# Mutating a minibinder against a flavin reductase-like protein

The target was a flavin reductase like domain-containing protein from Bacilli.

Target sequence: MLYEMSKLNESDKYRLLTSCIVPRPIAWVTTIDTQGIVNAAPFSFFTGVSIEPPLVIFAVERRKGEKKDTIVNIENTKEFVINLVTEKTVKQMNETSPDYEPEIDEMQSAKLTPIRSHFVKPPSIKESPIHLECTLDQVIEIGSSPHSLVIGKVEYITVEDELIDDDRISMKDLQAVGRLGGKWYTETTSLFELDRLDWRKKEV

Starting binder sequence: MKLLDKDARVYPGPIFPIDFDYEDDRKNWVALVISIDKDGNIKKNQYGENGVKASKENIEEAYKEAEKAYKEYLKEKKKKQ

Folding the sequences together gives this model.
């Protein structure tokens, strides 16, 4: 099947694009507003984009033409935390995805435990084993909707001690969850390794 | 509760927040945020580990410190006009 994207409506563009760009990592973002109300929401338009400095990006759609609370909070406070989503937390993560009223603390509603972050003011999610404590680099408006593209600098990373094996993060024990098309998610428990090939090593 | 940190954050906009981080005897953390709007209205919010909340004594002290910091902020703002 061949799809000409310019002939699709916005809903079909979204459905097709998000079914092709899979599996997606999930940024489970915690923020606070200027009054200290905690917000948590997941976003799957997320990736690393630089090592020096260490930068990540995620994109946030509008809610009925307006910025989501995550973006309002990030623009006002310049800080956020990205929490890893695992098999143990994916259902709680999903409970944070609805557009709640700004006064609602999604962590409390999803029965999640805030813990003190080391560098930034927004809390980390205790139930998540990896936290990226970020400061805002910039927010760029992208496309005609628009989406808000957040560029964040990763200042601190915390990793649950049980995941550390010989100074490395254990991919076997991580159990990260990826987003697929529609309502589908995938586990990352079927693992394999590939050595990096060097065509010159044939002679050895 | 033991005070860990106090931070009066100045953001663009009408809200003046002051953050207080406390710890109980079991090392559970709580953040208390006192915020003052442009009309002088005060709100408090808190979040923390295991449902821990700041003590009444800590909250009373935090209110006094927040009002003091807000008055100092207003004085500095007027000097720059």
């Amino acid at each position: 099947m061949l799809y000409e994207m310019s002939k699709l409506n916005e809903s079909d563009k979204y459905r097709l694009l998000t079914s092709c760009i899979v599996p997606r990592p999930i940024a489970w973002v915690t923020t606070i507003d200027t009054q200290g109300i905690v917000n948590a929401a997941p976003f799957s338009f997320f990736t690393g984009v630089s090592i020096e400095p260490p930068l990540v990006i995620f994109a946030v759609e509008r809610r009925k033409g307006e910025k989501k609370d995550t973006i309002v909070n990030i623009e006002n406070t310049k800080e956020f935390v990205i929490n890893l989503v695992t098999e143990k937390t994916v259902k709680q993560m999903n409970e944070t995805s609805p557009d709640y009223e700004p006064e609602i603390d999604e962590m409390q509603s999803a029965k999640l435990t805030p813990i003190r972050s080391h560098f930034v003011k927004p809390p980390s999610i205790k139930e998540s084993p990896i936290h990226l404590e970020c400061t805002l680099d910039q927010v760029i408006e992208i496309g005609s909707s628009p989406h808000s593209l957040v560029i964040g600098k990763v200042e601190y990373i915390t990793v649950e001690d049980e995941l550390i094996d010989d100074d490395r993060i254990s991919m076997k024990d991580l159990q990260a969850v990826g987003r697929l098309g529609g309502k589908w998610y995938t586990e990352t428990t079927s693992l394999f390794e590939l050595d990096r090939l060097d065509w010159r090593k044939k002679e050895v | 509760m033991k005070l860990l940190d106090k931070d009066a954050r100045v953001y663009p906009g009408p809200i003046f927040p002051i953050d207080f981080d406390y710890e109980d005897d079991r090392k559970n953390w709580v953040a208390l945020v006192i915020s003052i709007d442009k009309d002088g209205n005060i709100k408090k919010n808190q979040y923390g580990e295991n449902g821990v909340k700041a003590s009444k004594e800590n909250i009373e002290e935090a209110y006094k410190e927040a009002e003091k910091a807000y008055k100092e902020y207003l004085k500095e703002k007027k000097k720059k006009q």

All structures and binding effects described here came from computational predictions, not from measurements.

## Mutant 1: isoleucine in place of Val33

Isoleucine in place of Val33, on the binder's third strand, was predicted to disfavor binding. Both side chains lay against target Gln35 and Gly36, but binder Tyr47 lost contact with that glycine, suggesting crowding.

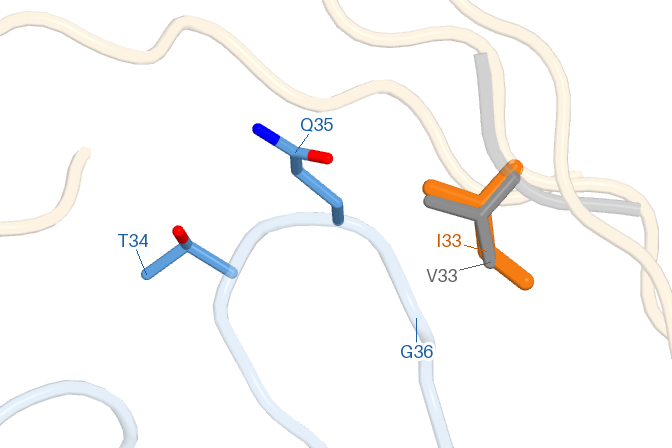
Isoleucine (orange) in place of Val33 (gray), with target Thr34, Gln35 and Gly36 (blue). The close-ups each come from a single predicted structure, whose polar contacts are dashed; the text goes by what most predictions agree on, which may be fewer bonds.

## Mutant 2: glutamine in place of Asp21, glutamate in place of Trp29, valine in place of Tyr47

As a result of these mutations, much predicted affinity was lost, and the binder could not be placed reliably. Binder Asp21 had formed salt bridges with target Arg116 and Lys121, while binder Trp29 had covered target Pro114, Ile115, Arg116 and Pro123. Removing charge pairing and aromatic surface together probably undermined the interface.

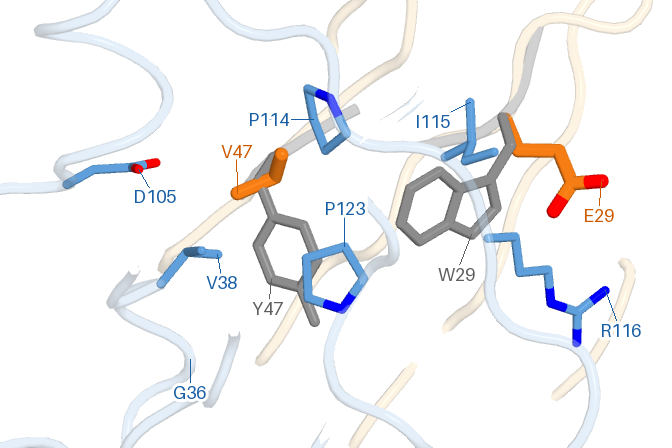
Valine in place of Tyr47 and glutamate in place of Trp29, overlaid on the earlier pose near target Val38, Arg116 and Pro123.

## Mutant 3: glycine in place of Pro17

The glycine mutant's predicted affinity increased, making it the best design so far. On the binder's second strand, proline had only grazed target Thr34, and glycine made no lasting contact. Elsewhere, binder Pro12 reached target Asn76 and binder Lys43 reached target Gln35, perhaps because a freer backbone let the sheet settle.

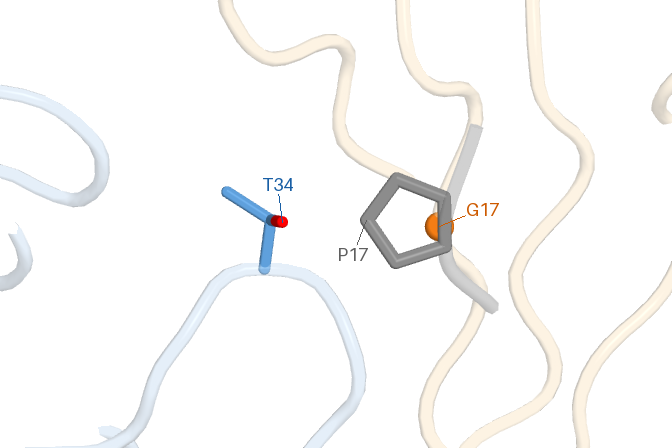
Glycine in place of Pro17, with target Thr34.

## Mutant 4: arginine in place of Leu4, glutamate in place of Asp19, threonine in place of Asp21

All told, this mutant was predicted to bind far more weakly. Binder Glu19 gained a salt bridge to target Lys121, but binder position 21 lost its salt bridges, and position 4 no longer rested on target Arg116. Adding positive charge and removing an acid near this basic patch may both have hurt.

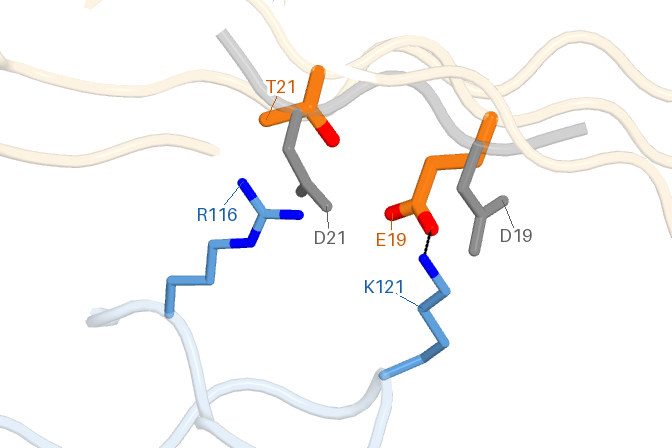
Threonine in place of Asp21 and glutamate in place of Asp19, with target Arg116 and Lys121.

## Mutant 5: valine in place of Tyr47

Here valine in place of Tyr47, on the fourth strand, was examined alone. Predicted binding was essentially unaffected. Tyrosine had contacted target Ile32, Gly36, Val38 and Pro123 and hydrogen-bonded to the Lys121 backbone. Valine touched target Val38 and Pro114, and a new salt bridge between binder Glu49 and target Lys126 may have compensated. Tyrosine was retained.

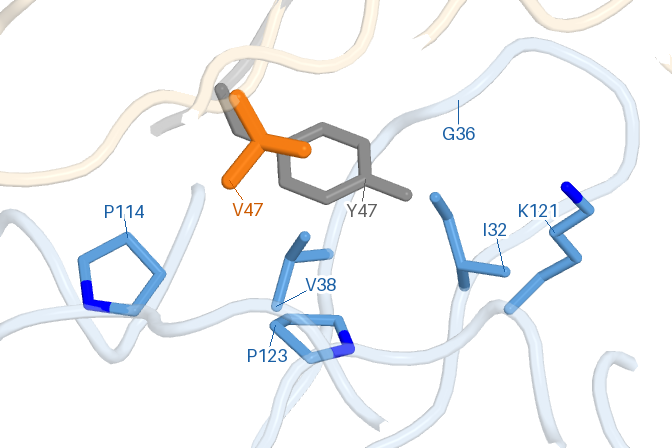
Valine in place of Tyr47, with target Ile32, Val38, Pro114 and Pro123.

## Mutant 6: tyrosine in place of Leu4, phenylalanine in place of Tyr47, lysine in place of Glu49

These mutations within the binding region strongly disfavored modelled binding. Binder Tyr4 still met target Arg116, but binder Phe47 lacked the hydrogen bond to target Lys121. Binder Lys49 sat near target Lys126, making repulsion a plausible, though unisolated, cause.

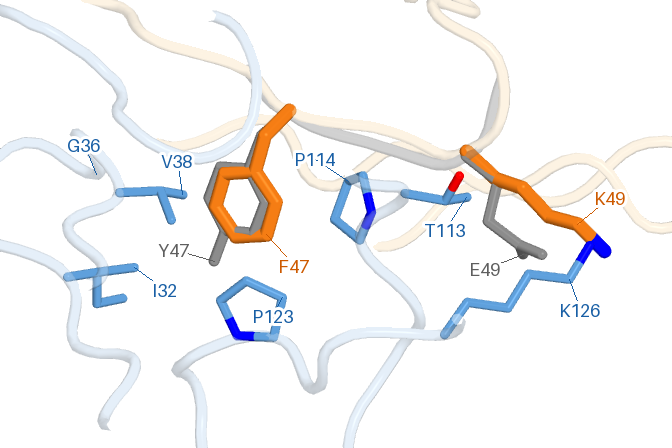
Phenylalanine in place of Tyr47 and lysine in place of Glu49, with target Val38, Pro123 and Lys126.

## Mutant 7: phenylalanine in place of Ile15, threonine in place of Ser35, arginine in place of Lys43

With these mutations, a large share of computed affinity was lost. Binder position 15 shifted from target Thr34 to Gln35. Binder Thr35 gained a hydrogen bond to that glutamine, which binder Arg43 scarcely reached. These modest changes did not explain so large a loss.

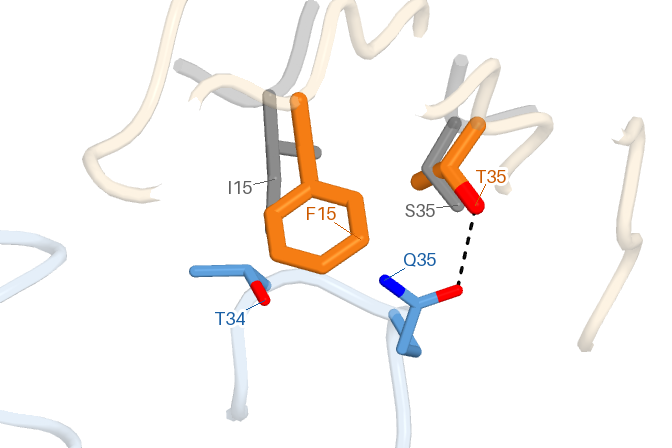
Threonine in place of Ser35 and phenylalanine in place of Ile15, with target Thr34 and Gln35.

## Mutant 8: methionine in place of Gly48

The methionine mutant's predicted affinity decreased sharply. Both residues only brushed target Pro114, and binder Glu49 even gained a salt bridge to target Lys126, so the contacts offered no explanation. The fourth strand may have needed glycine's conformational freedom.

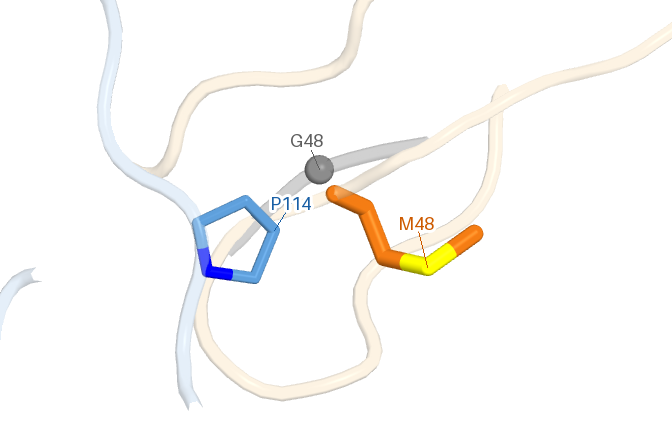
Methionine in place of Gly48, with target Pro114.

## Mutant 9: serine in place of Arg9, glutamine in place of Trp29, leucine in place of Tyr47

Overall, this mutant was expected to bind far more weakly, and no trustworthy complex emerged. Binder Arg9 had paired with target Glu79. As in mutant 2, losing the broad ring of binder Trp29 was a likely contributor, although it was never tested alone.

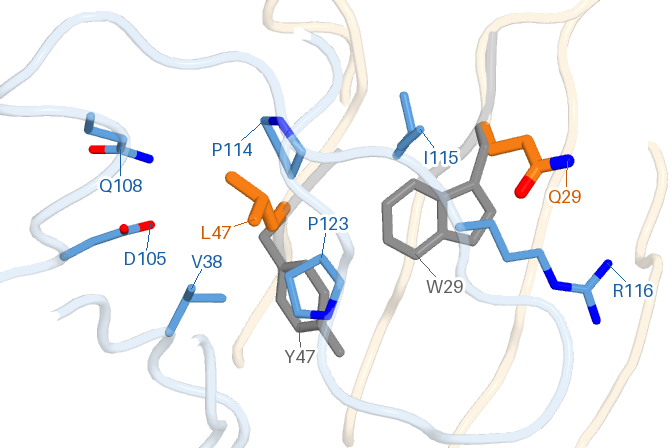
Leucine in place of Tyr47 and glutamine in place of Trp29, overlaid on the earlier pose near target Pro114, Ile115 and Pro123.

## Mutant 10: proline in place of Arg9 and of Asn45, phenylalanine in place of Asn50

When these mutations were examined, predicted binding was greatly diminished, and the binder's position became uncertain. Binder Asn45 had hydrogen-bonded to the backbone of target Gln35. Proline lacks the amide hydrogen used in strand pairing, so the first and fourth strands may have been disrupted.

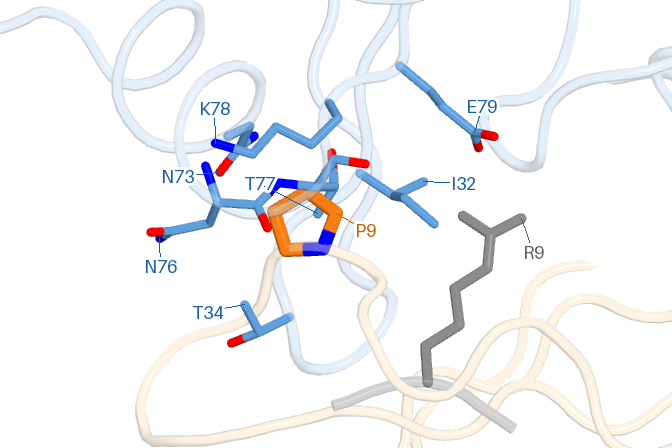
Proline in place of Arg9, overlaid on the earlier pose near target Thr34, Thr77 and Glu79.

## Mutant 11: leucine in place of Arg9, arginine in place of Tyr11, methionine in place of Tyr47

These interface mutations were predicted to disfavor binding heavily. Binder Leu9 could not keep the salt bridge to target Glu79, and binder Arg11 left target Thr77 while hydrogen-bonding to the target's Thr34 backbone. Binder Asp7, Ile15 and Ser35 also lost contacts, suggesting a general loosening.

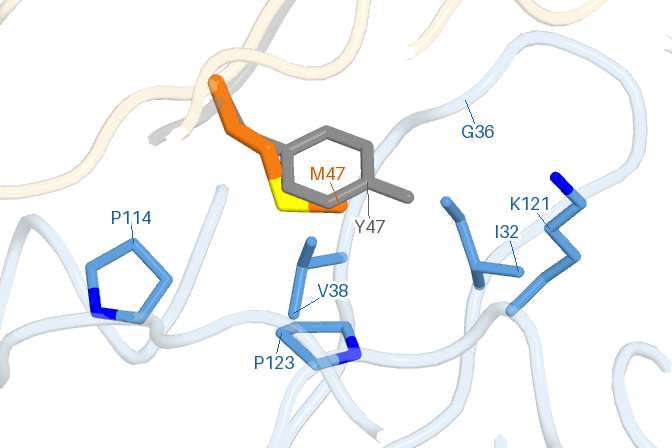
Methionine in place of Tyr47, with target Val38, Pro114 and Pro123.

## Mutant 12: glycine in place of Asp5, glutamate in place of Tyr11, isoleucine in place of Val33

As a result of this combination, modelled affinity fell steeply, leaving no dependable binding geometry. Binder Asp5 had paired with target Arg116 and Lys121, and binder Tyr11 had covered target Thr34 and Thr77. Their removal probably compounded the penalty seen with isoleucine alone.

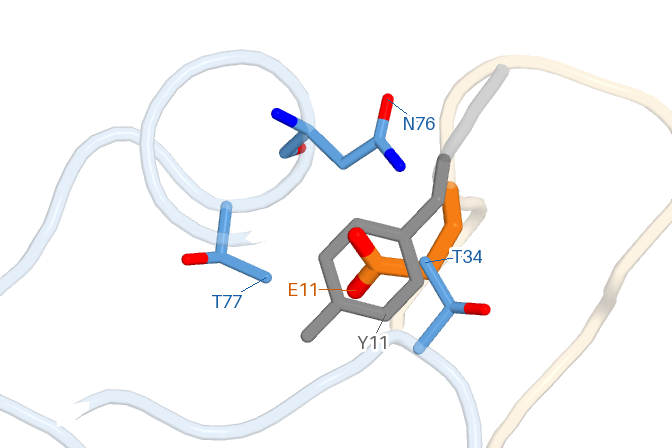
Glutamate in place of Tyr11, with target Thr34, Asn76 and Thr77.

## Mutant 13: phenylalanine in place of Asp19, alanine in place of Lys44, glutamate in place of Lys68

This mutant's predicted affinity increased, and all three mutations joined Gly17 in the best design so far. On the second strand, binder Phe19 kept aspartate's contact with target Lys121 and also reached target Ile32. This nonpolar packing may have outweighed the salt bridges to that lysine lost by binder Asp5 and Asp21. Binder positions 44 and 68 made no persistent target contact, though indirect effects remained possible.

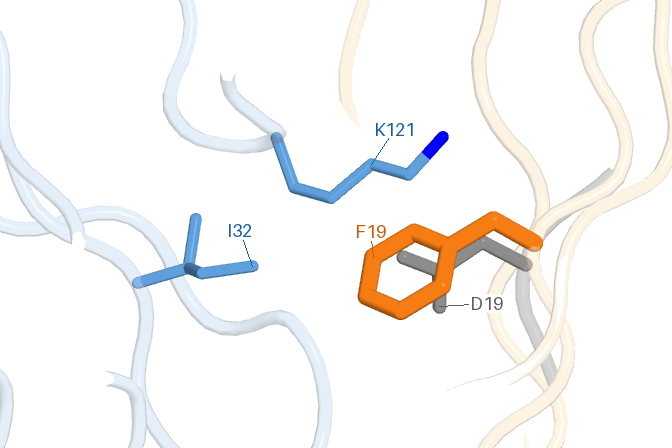
Phenylalanine in place of Asp19, with target Ile32 and Lys121.

## Mutant 14: methionine in place of Phe19

All told, the methionine mutant was computed to bind more weakly. It touched target Lys121 but not Ile32, and binder Asn45 lost its hydrogen bond. The salt bridges from binder Asp5 and Asp21 to target Lys121 returned without making up the difference, supporting a role for the ring.

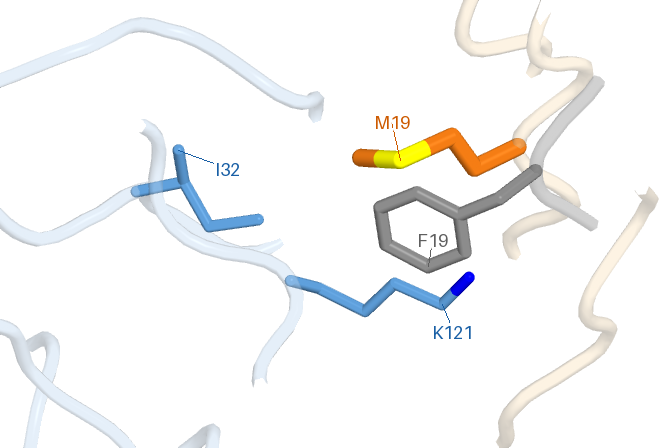
Methionine in place of Phe19, with target Ile32 and Lys121.

## Mutant 15: arginine in place of Val33

Here arginine in place of Val33 was examined, and it diminished predicted binding. Like valine, it lay against target Gly36, and binder Glu49 gained a salt bridge to target Lys126. The contacts showed no clear cause, but both larger residues tried here fared worse, suggesting limited room.

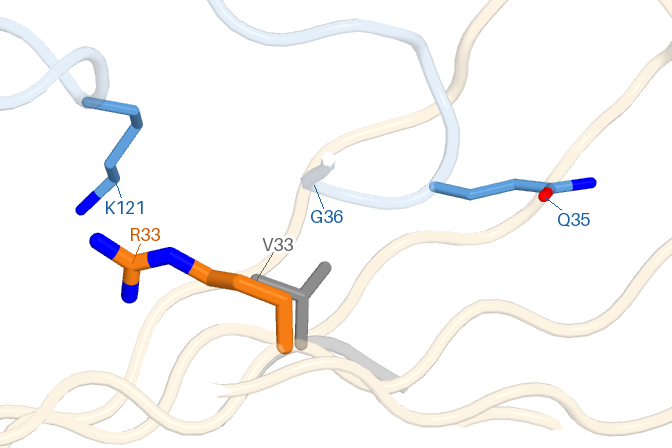
Arginine in place of Val33, with target Gln35, Gly36 and Lys121.

## Mutant 16: glutamine in place of Asn45

Glutamine in place of Asn45, on the binder's fourth strand, had a roughly neutral influence on predicted binding. It exchanged a hydrogen bond to the target's Gln35 backbone for packing along target Gln35, Gly36 and Ile37, apparently an even trade. Asparagine stayed.

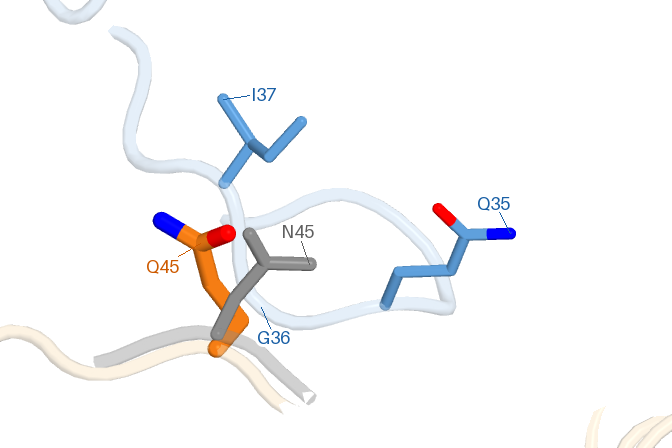
Glutamine in place of Asn45, with target Gln35, Gly36 and Ile37.

## Mutant 17: aspartate in place of Leu4

As a result of aspartate in place of Leu4, much expected affinity was lost, and the complex could not be modelled with confidence. This first-strand leucine had leaned on target Arg116. Although an acid might seem a natural partner for arginine, the position apparently needed nonpolar packing or leucine's greater suitability for a strand.

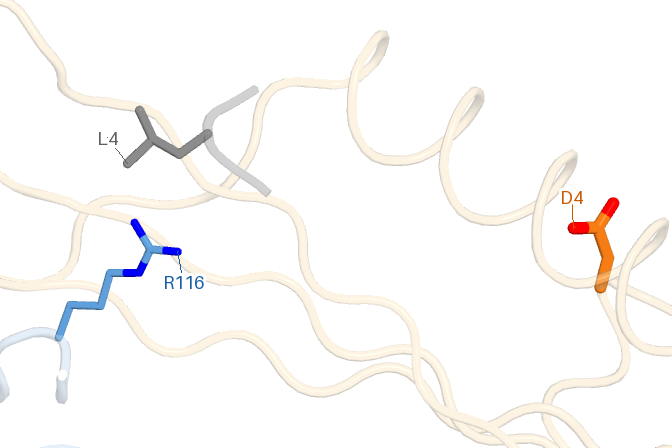
Aspartate in place of Leu4, overlaid on the earlier pose near target Arg116.

## Mutant 18: tyrosine in place of Arg9

The tyrosine mutant's predicted affinity was about maintained. It gave up the salt bridge to target Glu79, but removed a positive charge beside target Lys121 and hydrogen-bonded to the backbone of target Thr34. These effects seemingly cancelled, and arginine was kept.

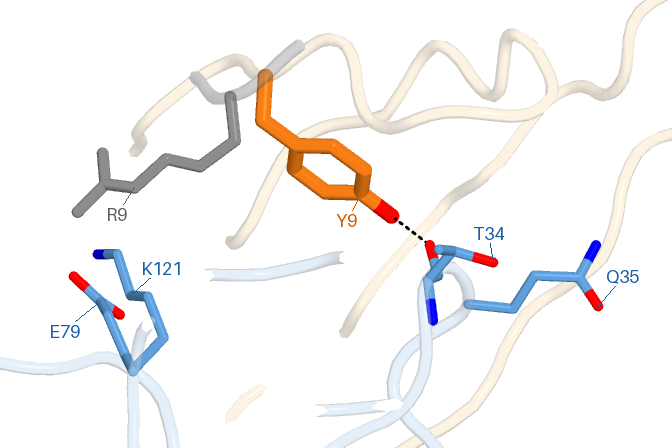
Tyrosine in place of Arg9, with target Thr34, Glu79 and Lys121.

## The final design and what the predictions favored

Mutant 13 was the best overall, carrying Gly17, Phe19, Ala44 and Glu68. It was predicted to bind far better than the starting design, with a confidently modelled interface.

Final binder sequence: MKLLDKDARVYPGPIFGIFFDYEDDRKNWVALVISIDKDGNIKANQYGENGVKASKENIEEAYKEAEEAYKEYLKEKKKKQ

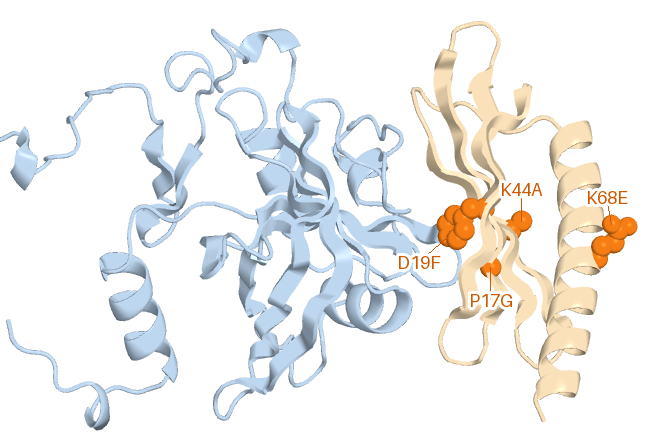
The final complex, with the target pale blue, the binder pale orange and side chains differing from the start as orange spheres.

The predictions favored a sheet with nonpolar side chains at key sites: binder Leu4 against target Arg116, and an aromatic ring at binder position 19 against target Ile32 and Lys121. Combined mutations also suggested keeping binder Trp29 over target Pro114 to Arg116 and Pro123, binder Tyr11 over target Thr34 and Thr77, and acids at binder positions 5 and 21 beside target Arg116.

Within the binder, the models preferred glycine at 17 and 48 and a compact valine at 33. They tolerated tyrosine at 9, glutamine at 45 and valine at 47, each on its own. They argued against aspartate at 4 and added bulk at 33 or 48, and, less certainly, against prolines within the strands or a positive charge facing target Lys126.